Researcher: How can an antibody Fv grip a site that mixes exposed leucines with charged and amide side chains? The target is the ribonuclease P protein component from a candidate division KSB1 bacterium.

Target: MHSAKLYSLKAGERLRGRKEFDELFQKGKRLTGKFVVIYYLPNNKRKVGFTVSKHYRRAVDRNRIKRLLREVYRQNKTLFKGRFIFFAKYSKPLPQYSQILADVLTLGQQIENH

Starting Fv: VH: EVQLQQSGPVLVKPGASVKISCKASGYTFTSHDIHWVRQSNGKSLEWIGRIDPEDGETSYKHNFKDKASLTVDKSSSTAYMELHSLTSEDSAVYYCARQYATYWGQGTTLTVSS VL: QAVVTQESALTTSPGETVTLTCRSSTGAVTDDQTFNWVQEKPDHLFTGLIAGSVVRSPGVPARFSGSLIGDKAALTITGAQTEDEAIYFCALQHDGRYVFGGGTKLTVL

Folding the sequences together gives this model.
């Protein structure tokens, strides 16, 4: 049985350009986990951005981690209404999906309490 | 504290429809999906569907897509499940649960009897 | 069409460590498939214990932990208590959908 993909990530839901990222970095609340930092502003429609530490020197590693961030967000979209940046801190070895997920769920519960 | 309070037990004849309510309190209603699950006599839990309270987006298990209709009322923080064309095979205890299955309603017993 | 399988019953004693397991019929899970653990006590009292395979839900005692071991999810109770006697369901989650296992009846004697 083919199931339609739930929790799609729509093009209009992505942060666009340096200006949108900088606003969130400058004005957003910062929540820090072991592997992930979330910058967050409430209100408005969803906007989300994904970025990784510049210490990840290989493009393949950066792309892998961004994909993990996107998939964790996509699977948990309802928890994250508003504007967010998900930033992966440098980690060696590379973070696994479950480590990123644990941070995102734990930090997401803190956002609820606002 | 988070609470999900369901409407009371229902006895109906075959062919009827019923609407079960699930009133949420103790958290921001739109921050989590509401899931619906049933437990038939002596058996495991069966997932029915979920709804995002912010925009009303739903998904259903395939065999429930014509049986159940999920809605919400944001102003009263209440989720609803309407069940259609009931048969005796639909007799079960029906639960609402918050996303991640952390908090559950007390259950609503549905009996379909001629 | 995945089927989620659990032990039907396990027995332990107060103070012992017990591990309940859960697996999908499709074998090893992908990164974005996770397991939830839920406890059912008498009078249909359901409480979520573990989300995302490994994250303890708020207010759940620290003796409960979740893990992944290959194609299995595990719920470990370290130092079981008599109040832990219950039915434990696991559920495979992906894209907001759940497939529940048949539940494990845990007896604490």
């Amino acid at each position: 049985m083919h199931s339609a993909k739930l929790y799609s990530l729509k093009a209009g839901e992505r942060l666009r350009g340096r200006k949108e990222f900088d606003e969130l970095f400058q004005k957003g609340k910062r929540l820090t986990g072991k592997f992930v930092v979330i910058y967050y502003l409430p209100n408005n429609k969803r906007k989300v951005g994904f970025t990784v530490s510049k210490h990840y020197r290989r493009a393949v590693d950066r792309n892998r981690i961004k994909r993990l961030l996107r998939e964790v967000y996509r699977q948990n979209k309802t928890l994250f209404k508003g504007r967010f940046i998900f930033f992966a801190k440098y980690s060696k070895p590379l973070p696994q999906y479950s480590q990123i997920l644990a941070d995102v769920l734990t930090l997401g519960q803190q956002i609820e309490n606002h | 504290e988070v609470q999900l309070q369901q409407s009371g037990p229902v006895l109906v004849k075959p062919g009827a429809s019923v609407k079960i309510s699930c009133k949420a309190s103790g958290y921001t209603f739109t921050s989590h999906d509401i899931h619906w699950v049933r437990q038939s006599n002596g058996k495991s839990l069966e997932w029915i569907g979920r709804i995002d309270p912010e925009d009303g987006e739903t998904s259903y298990k395939h065999n429930f897509k014509d049986k159940a209709s999920l809605t919400v009322d944001k102003s009263s923080s209440t989720a609803y499940m309407e069940l259609h064309s009931l048969t005796s095979e639909d007799s079960a205890v029906y639960y609402c649960a918050r996303q991640y299955a952390t908090y559950w309603g007390q259950g609503t017993t549905l009996t379909v009897s001629s | 069409q995945a089927v989620v399988t659990q032990e039907s019953a396990l027995t332990t004693s107060p103070g012992e460590t017990v591990t309940l397991t859960c697996r999908s019929s499709t074998g090893a899970v992908t990164d974005d498939q996770t397991f939830n653990w839920v406890q059912e006590k008498p009078d249909h009292l359901f409480t979520g214990l573990i989300a995302g395979s490994v994250v303890r839900s708020p207010g759940v005692p620290a003796r409960f932990s979740g893990s992944l071991i290959g194609d299995k999810a595990a719920l470990t109770i370290t130092g079981a208590q008599t109040e832990d006697e219950a039915i434990y369901f696991c559920a495979l989650q992906h894209d907001g959908r759940y497939v529940f296992g048949g539940g494990t009846k845990l007896t604490v004697l």

Modeller: It has to cover the hydrophobic groups while satisfying their polar neighbours. Every structure and outcome here is a prediction, with no measurement behind it. H: and L: mark the binder's heavy and light chains, each numbered sequentially; unprefixed residues are the target's.

Researcher: H:D52 forms a salt bridge with K81, L:G52 grazes L101 and L105, and L:P58 grazes Q109. Where does H:D52F with L:G52M and L:P58R stand relative to the start?

Modeller: Far behind in predicted binding, with no reliable pose. Lost charge pairing or crowding could be responsible.

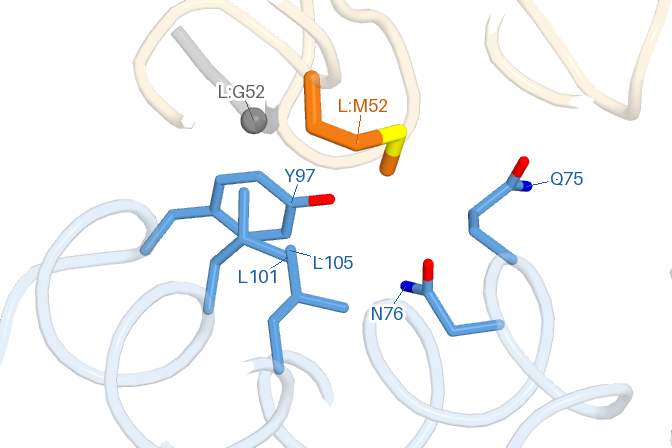
L:G52M near Q75, N76, Y97, L101 and L105, with old side chains gray, new ones orange and target residues blue. The close-ups each come from a single predicted structure, whose polar contacts are dashed; a bond that most other predictions lack is treated as absent in the text.

Researcher: H:S31 brushes T78, L79 and E112, while L:D31 pairs with R64 and rests against Y97. Do H:S31K, H:D52N, L:D31V and L:G52H bring stronger binding?

Modeller: No, predicted binding weakens greatly, and the placement is uncertain. Removing the acidic partners of both R64 and K81 may contribute.

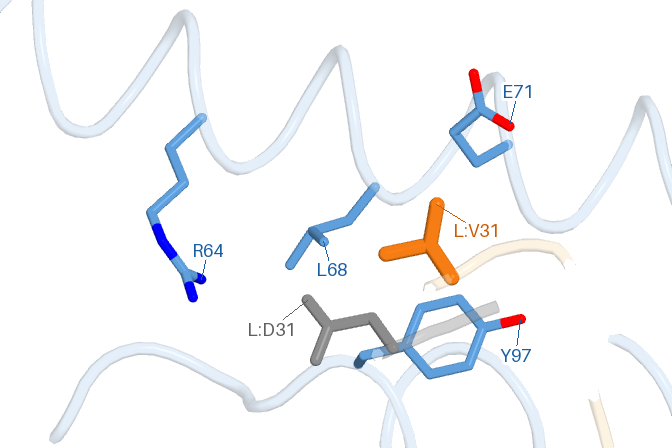
L:D31V near R64, L68, E71 and Y97.

Researcher: H:D33 hydrogen-bonds to Y7 and T78, and H:E57 skims L6. Would a variant with H:S31Q, H:D33L and H:E57D beat the start?

Modeller: Most likely, yes; it becomes the running best. H:L33 nestles against L6 and T78, H:D55 pairs with K5, and H:Q99 hydrogen-bonds to T78, though the R64 bridge goes. Leucine may spare the cost of burying an acid, but no edit is isolated.

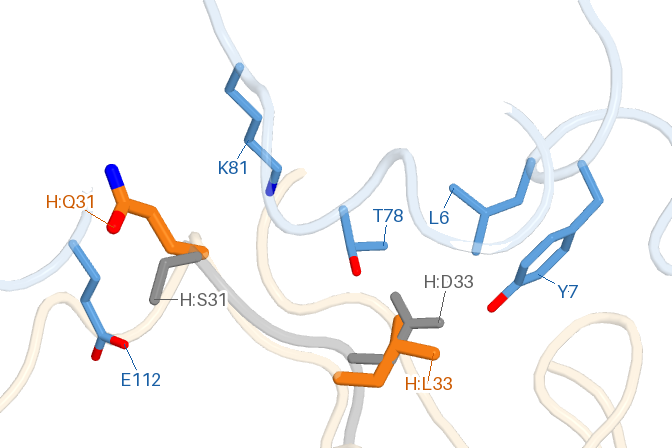
H:D33L and H:S31Q near L6, Y7, T78, K81 and E112.

Researcher: H:Q31 lightly touches T78, K81 and E112, and L:G96's backbone bonds to Y7. With H:Q31L, H:L33Y, H:D55M and L:G96A, would binding get stronger?

Modeller: No, it is expected to weaken sharply, with no dependable pose. Tyrosine may overfill the leucine's space, and methionine cannot pair with K5.

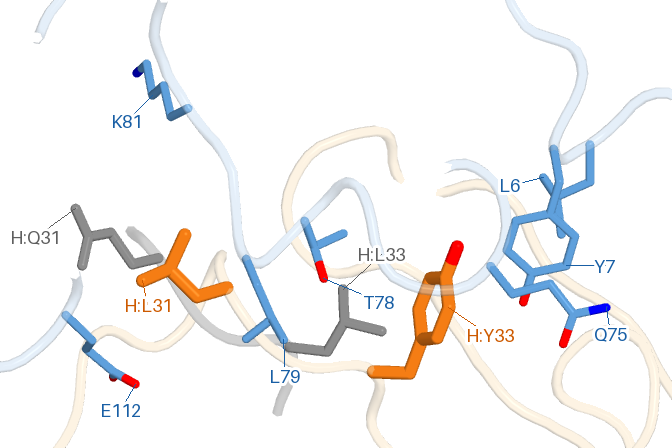
H:Q31L and H:L33Y near L6, Y7, T78, L79 and K81.

Researcher: H:D52 now only skims L6, T78 and K81, L:V55 sits against A102 and L105, and L:H94 grazes M1 and Q75. What are H:D52E, H:Q99Y, L:V55L and L:H94Q likely to do?

Modeller: Likely diminish binding greatly. No clear pose emerges; larger side chains at H:Q99 and L:V55 might disrupt a close fit.

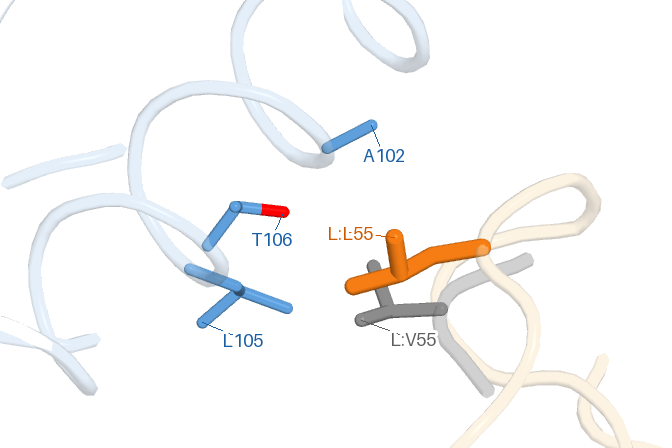
L:V55L near A102, L105 and T106.

Researcher: H:Y100 hydrogen-bonds to N76 and covers L79 and L105. L:D31 contacts Y97, and L:D95 engages Y7, R74 and Q75. Is combining H:Y100W, L:D31S, L:H94L and L:D95N a gain in affinity?

Modeller: No, predicted affinity falls steeply. Without a trustworthy pose, tryptophan's bulk is only one possible cause.

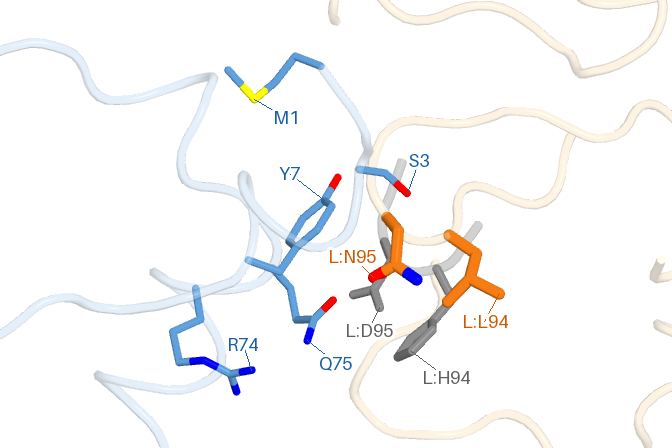
L:D95N and L:H94L near M1, S3, Y7, R74 and Q75.

Researcher: H:T28 has no lasting contact, and H:D57 brushes K5 and L6. Where does H:T28V with H:D57S, L:D95A and L:G96N stand against the running best?

Modeller: About level in the predictions, so it is not kept. The pose shifts: L:N96 bonds to Q75's backbone and L:D31 regains R64, perhaps offsetting lost contacts with R74, K5 and K81.

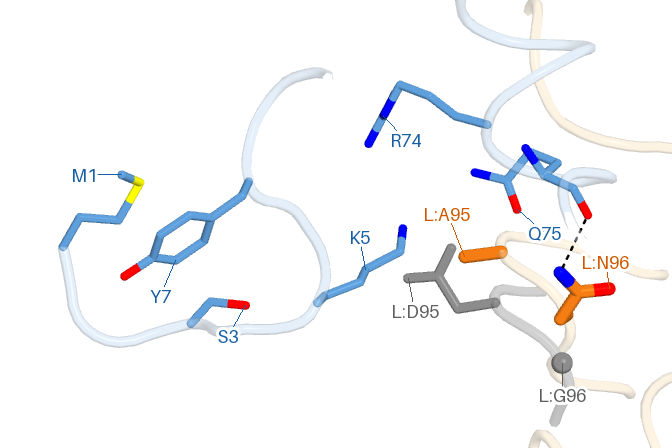
L:D95A and L:G96N near K5, Y7, R74 and Q75.

Researcher: L:D32 rests against Y97, close to E71. Does L:D32G bring stronger binding?

Modeller: Yes, stronger binding is predicted, and this becomes the running best. Glycine only grazes E71, Q75 and Y97, so the gain probably comes from removing repulsion between two acids.

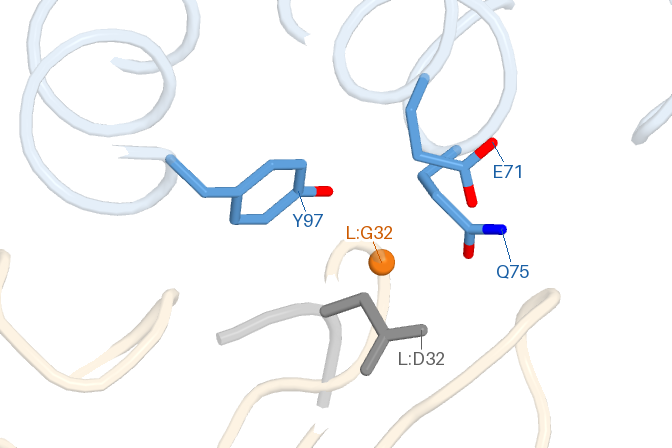
L:D32G near E71, Q75 and Y97.

Researcher: H:S59 has no stable contact, L:D31 engages R64, L68 and Y97, and L:G52 still skims L101 and L105. Would H:S59D, L:D31Y and L:G52Y beat the running best?

Modeller: Probably not; the variant would fall far short, with no settled pose. The rings may lack room, and the R64 charge pair is forfeited.

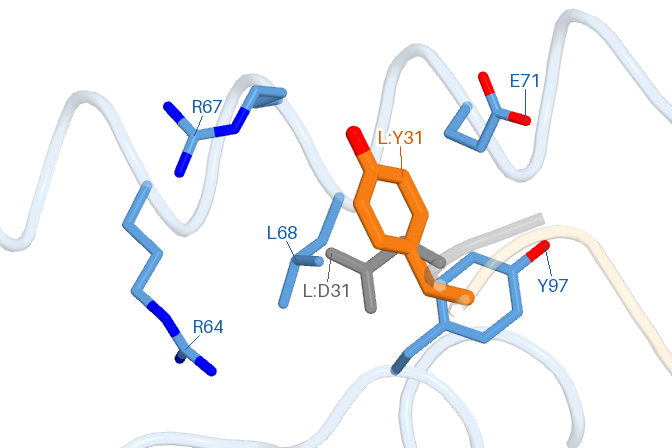
L:D31Y near R64, R67, L68, E71 and Y97.

Researcher: H:Y100 still spans N76, L79 and L105, L:V55 contacts A102, and L:Q93 brushes Q75. With H:S59G, H:Y100R, L:V55Q and L:Q93L, would binding get stronger?

Modeller: No, it is predicted to weaken greatly. The pose is unreliable, but arginine and glutamine plausibly suit this hydrophobic patch poorly.

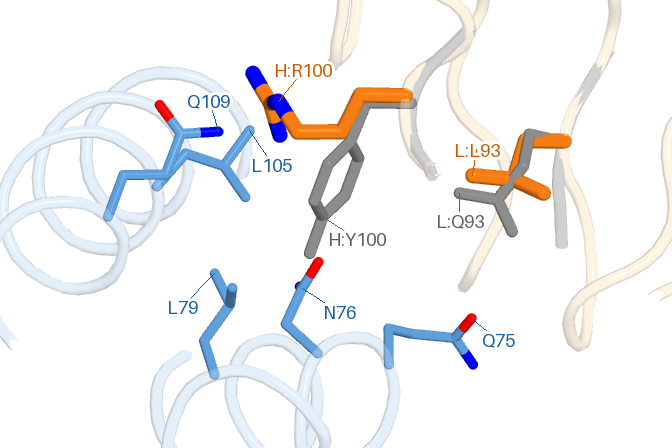
H:Y100R and L:Q93L, laid onto the earlier design's pose, near Q75, N76, L79 and L105.

Researcher: H:Q31 still grazes T78, K81 and E112, H:H32 skims L79 and E112, L:T34 brushes Y97 and L101, and L:S53 has no steady partner. What are H:Q31S, H:H32R, L:T34S and L:S53D likely to do?

Modeller: Likely enhance binding, and all are carried forward. H:R32 lies against L79, while L:D53 lightly meets S98 and L101. Arginine's long aliphatic stem may cover the leucine better, though the credit cannot be separated.

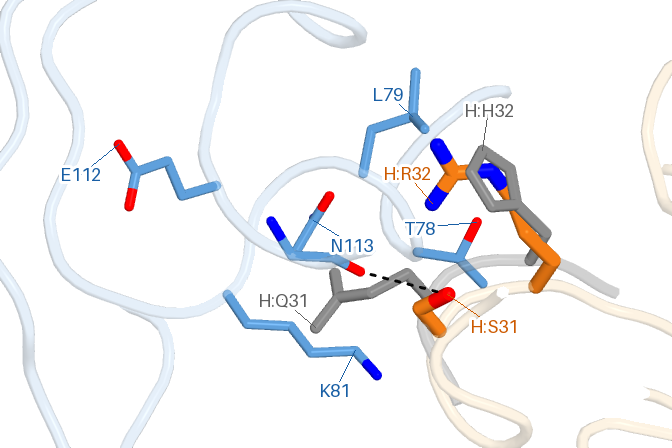
H:Q31S and H:H32R near T78, L79, K81, E112 and N113.

Researcher: H:D57 now hydrogen-bonds to S3, and L:G32 grazes E71. L:D95 contacts H2, Y7, R74 and Q75 near E71, and L:G96 bonds to Y7. Is combining H:D57E, L:G32D, L:D95E and L:G96D a gain in affinity?

Modeller: No, it reduces predicted affinity. L:E95 keeps R74 and H:D52 pairs with K81, but the S3 and K5 links go. L:D32 again faces E71, probably restoring the repulsion.

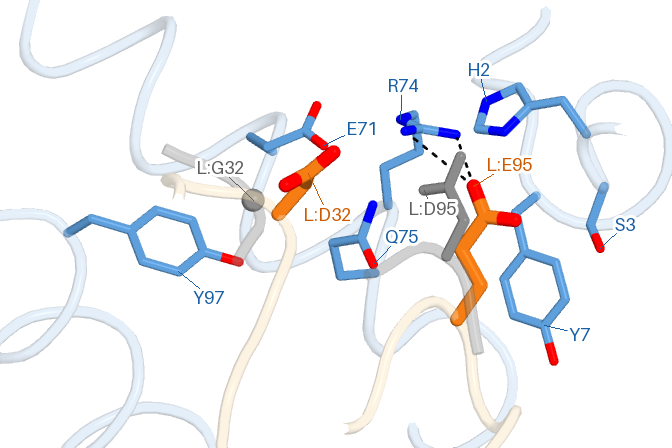
L:D95E and L:G32D near Y7, E71, R74, Q75 and Y97.

Researcher: H:T30's backbone bonds to K81, L:D53 skims S98 and L101, and L:D95 pairs with R74. Where does H:T30I with L:D53T and L:D95N stand?

Modeller: Roughly level in predicted binding, so the running best stays. H:I30 retains the backbone bond, and L:N95 keeps Y7 and Q75. Losing attraction to R74 may be balanced by losing repulsion from E71.

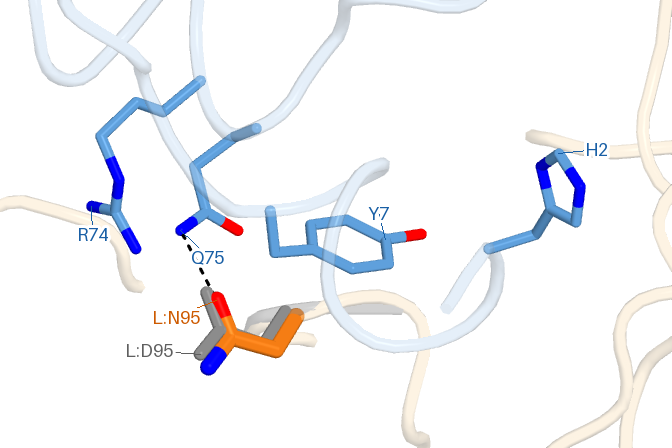
L:D95N near H2, Y7, R74 and Q75.

Researcher: H:Y100 hydrogen-bonds to N76 and presses against it, L79 and L105. Does H:Y100H bring stronger binding?

Modeller: No, predicted binding weakens. Histidine keeps the hydrogen bond and both leucine contacts but no longer packs against N76. Its smaller, more polar ring probably fills the space less well.

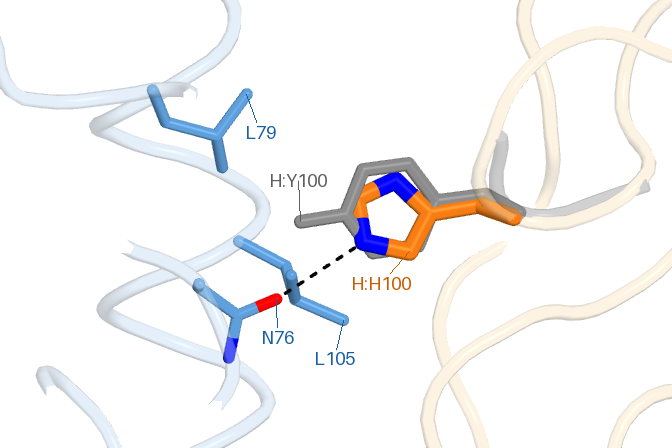
H:Y100H near N76, L79 and L105.

Researcher: H:S31 grazes T78, K81 and N113, H:L33 covers L6 and T78, H:D52 skims L6, and L:D95 retains R74 and Q75. Would H:S31G, H:L33V, H:D52G and L:D95S beat the running best?

Modeller: Probably not; they would be about even. L:S95 keeps Y7 and Q75. H:V33 makes lighter contact and links to K5, R74 and K81 go, but H:R50 settles against Y7 and H:D57 against L6, perhaps compensating.

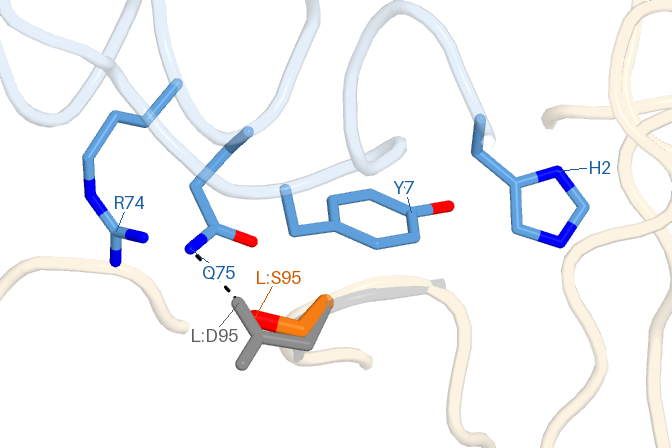
L:D95S near H2, Y7, R74 and Q75.

Researcher: Which design is best overall?

Modeller: The one carrying H:H32R, H:D33L, H:E57D, L:D32G, L:T34S and L:S53D, with H:S31 restored. Its predicted binding is far better than the start's, and its modelled interface is confident.

Final Fv: VH: EVQLQQSGPVLVKPGASVKISCKASGYTFTSRLIHWVRQSNGKSLEWIGRIDPEDGDTSYKHNFKDKASLTVDKSSSTAYMELHSLTSEDSAVYYCARQYATYWGQGTTLTVSS VL: QAVVTQESALTTSPGETVTLTCRSSTGAVTDGQSFNWVQEKPDHLFTGLIAGDVVRSPGVPARFSGSLIGDKAALTITGAQTEDEAIYFCALQHDGRYVFGGGTKLTVL

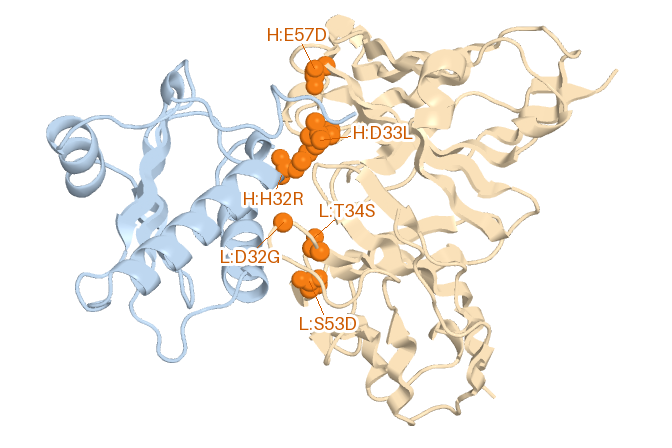
The final complex, with the target pale blue, the binder pale orange and side chains that differ from the start as orange spheres.

Researcher: What does this target want from a binder?

Modeller: The predictions favor hydrophobic cover at the centre: tyrosine at H:100 across N76, L79 and L105, valine at L:55 against A102 and L105, a modest aliphatic side chain at H:33 by L6 and T78, and arginine's stem at H:32 on L79. H:Q99 supplies a hydrogen bond to T78. Around these, acids at L:31, H:54 and H:55 meet R64, K81 and K5. L:95 appears tolerant, with asparagine or serine keeping the Q75 bonds.

Single edits give the clearest warnings: avoid aspartate at L:32 beside E71, where glycine does better, and histidine at H:100. Bulk at L:52 and replacements of L:D31 or L:V55 also look risky, although they appear only alongside other edits.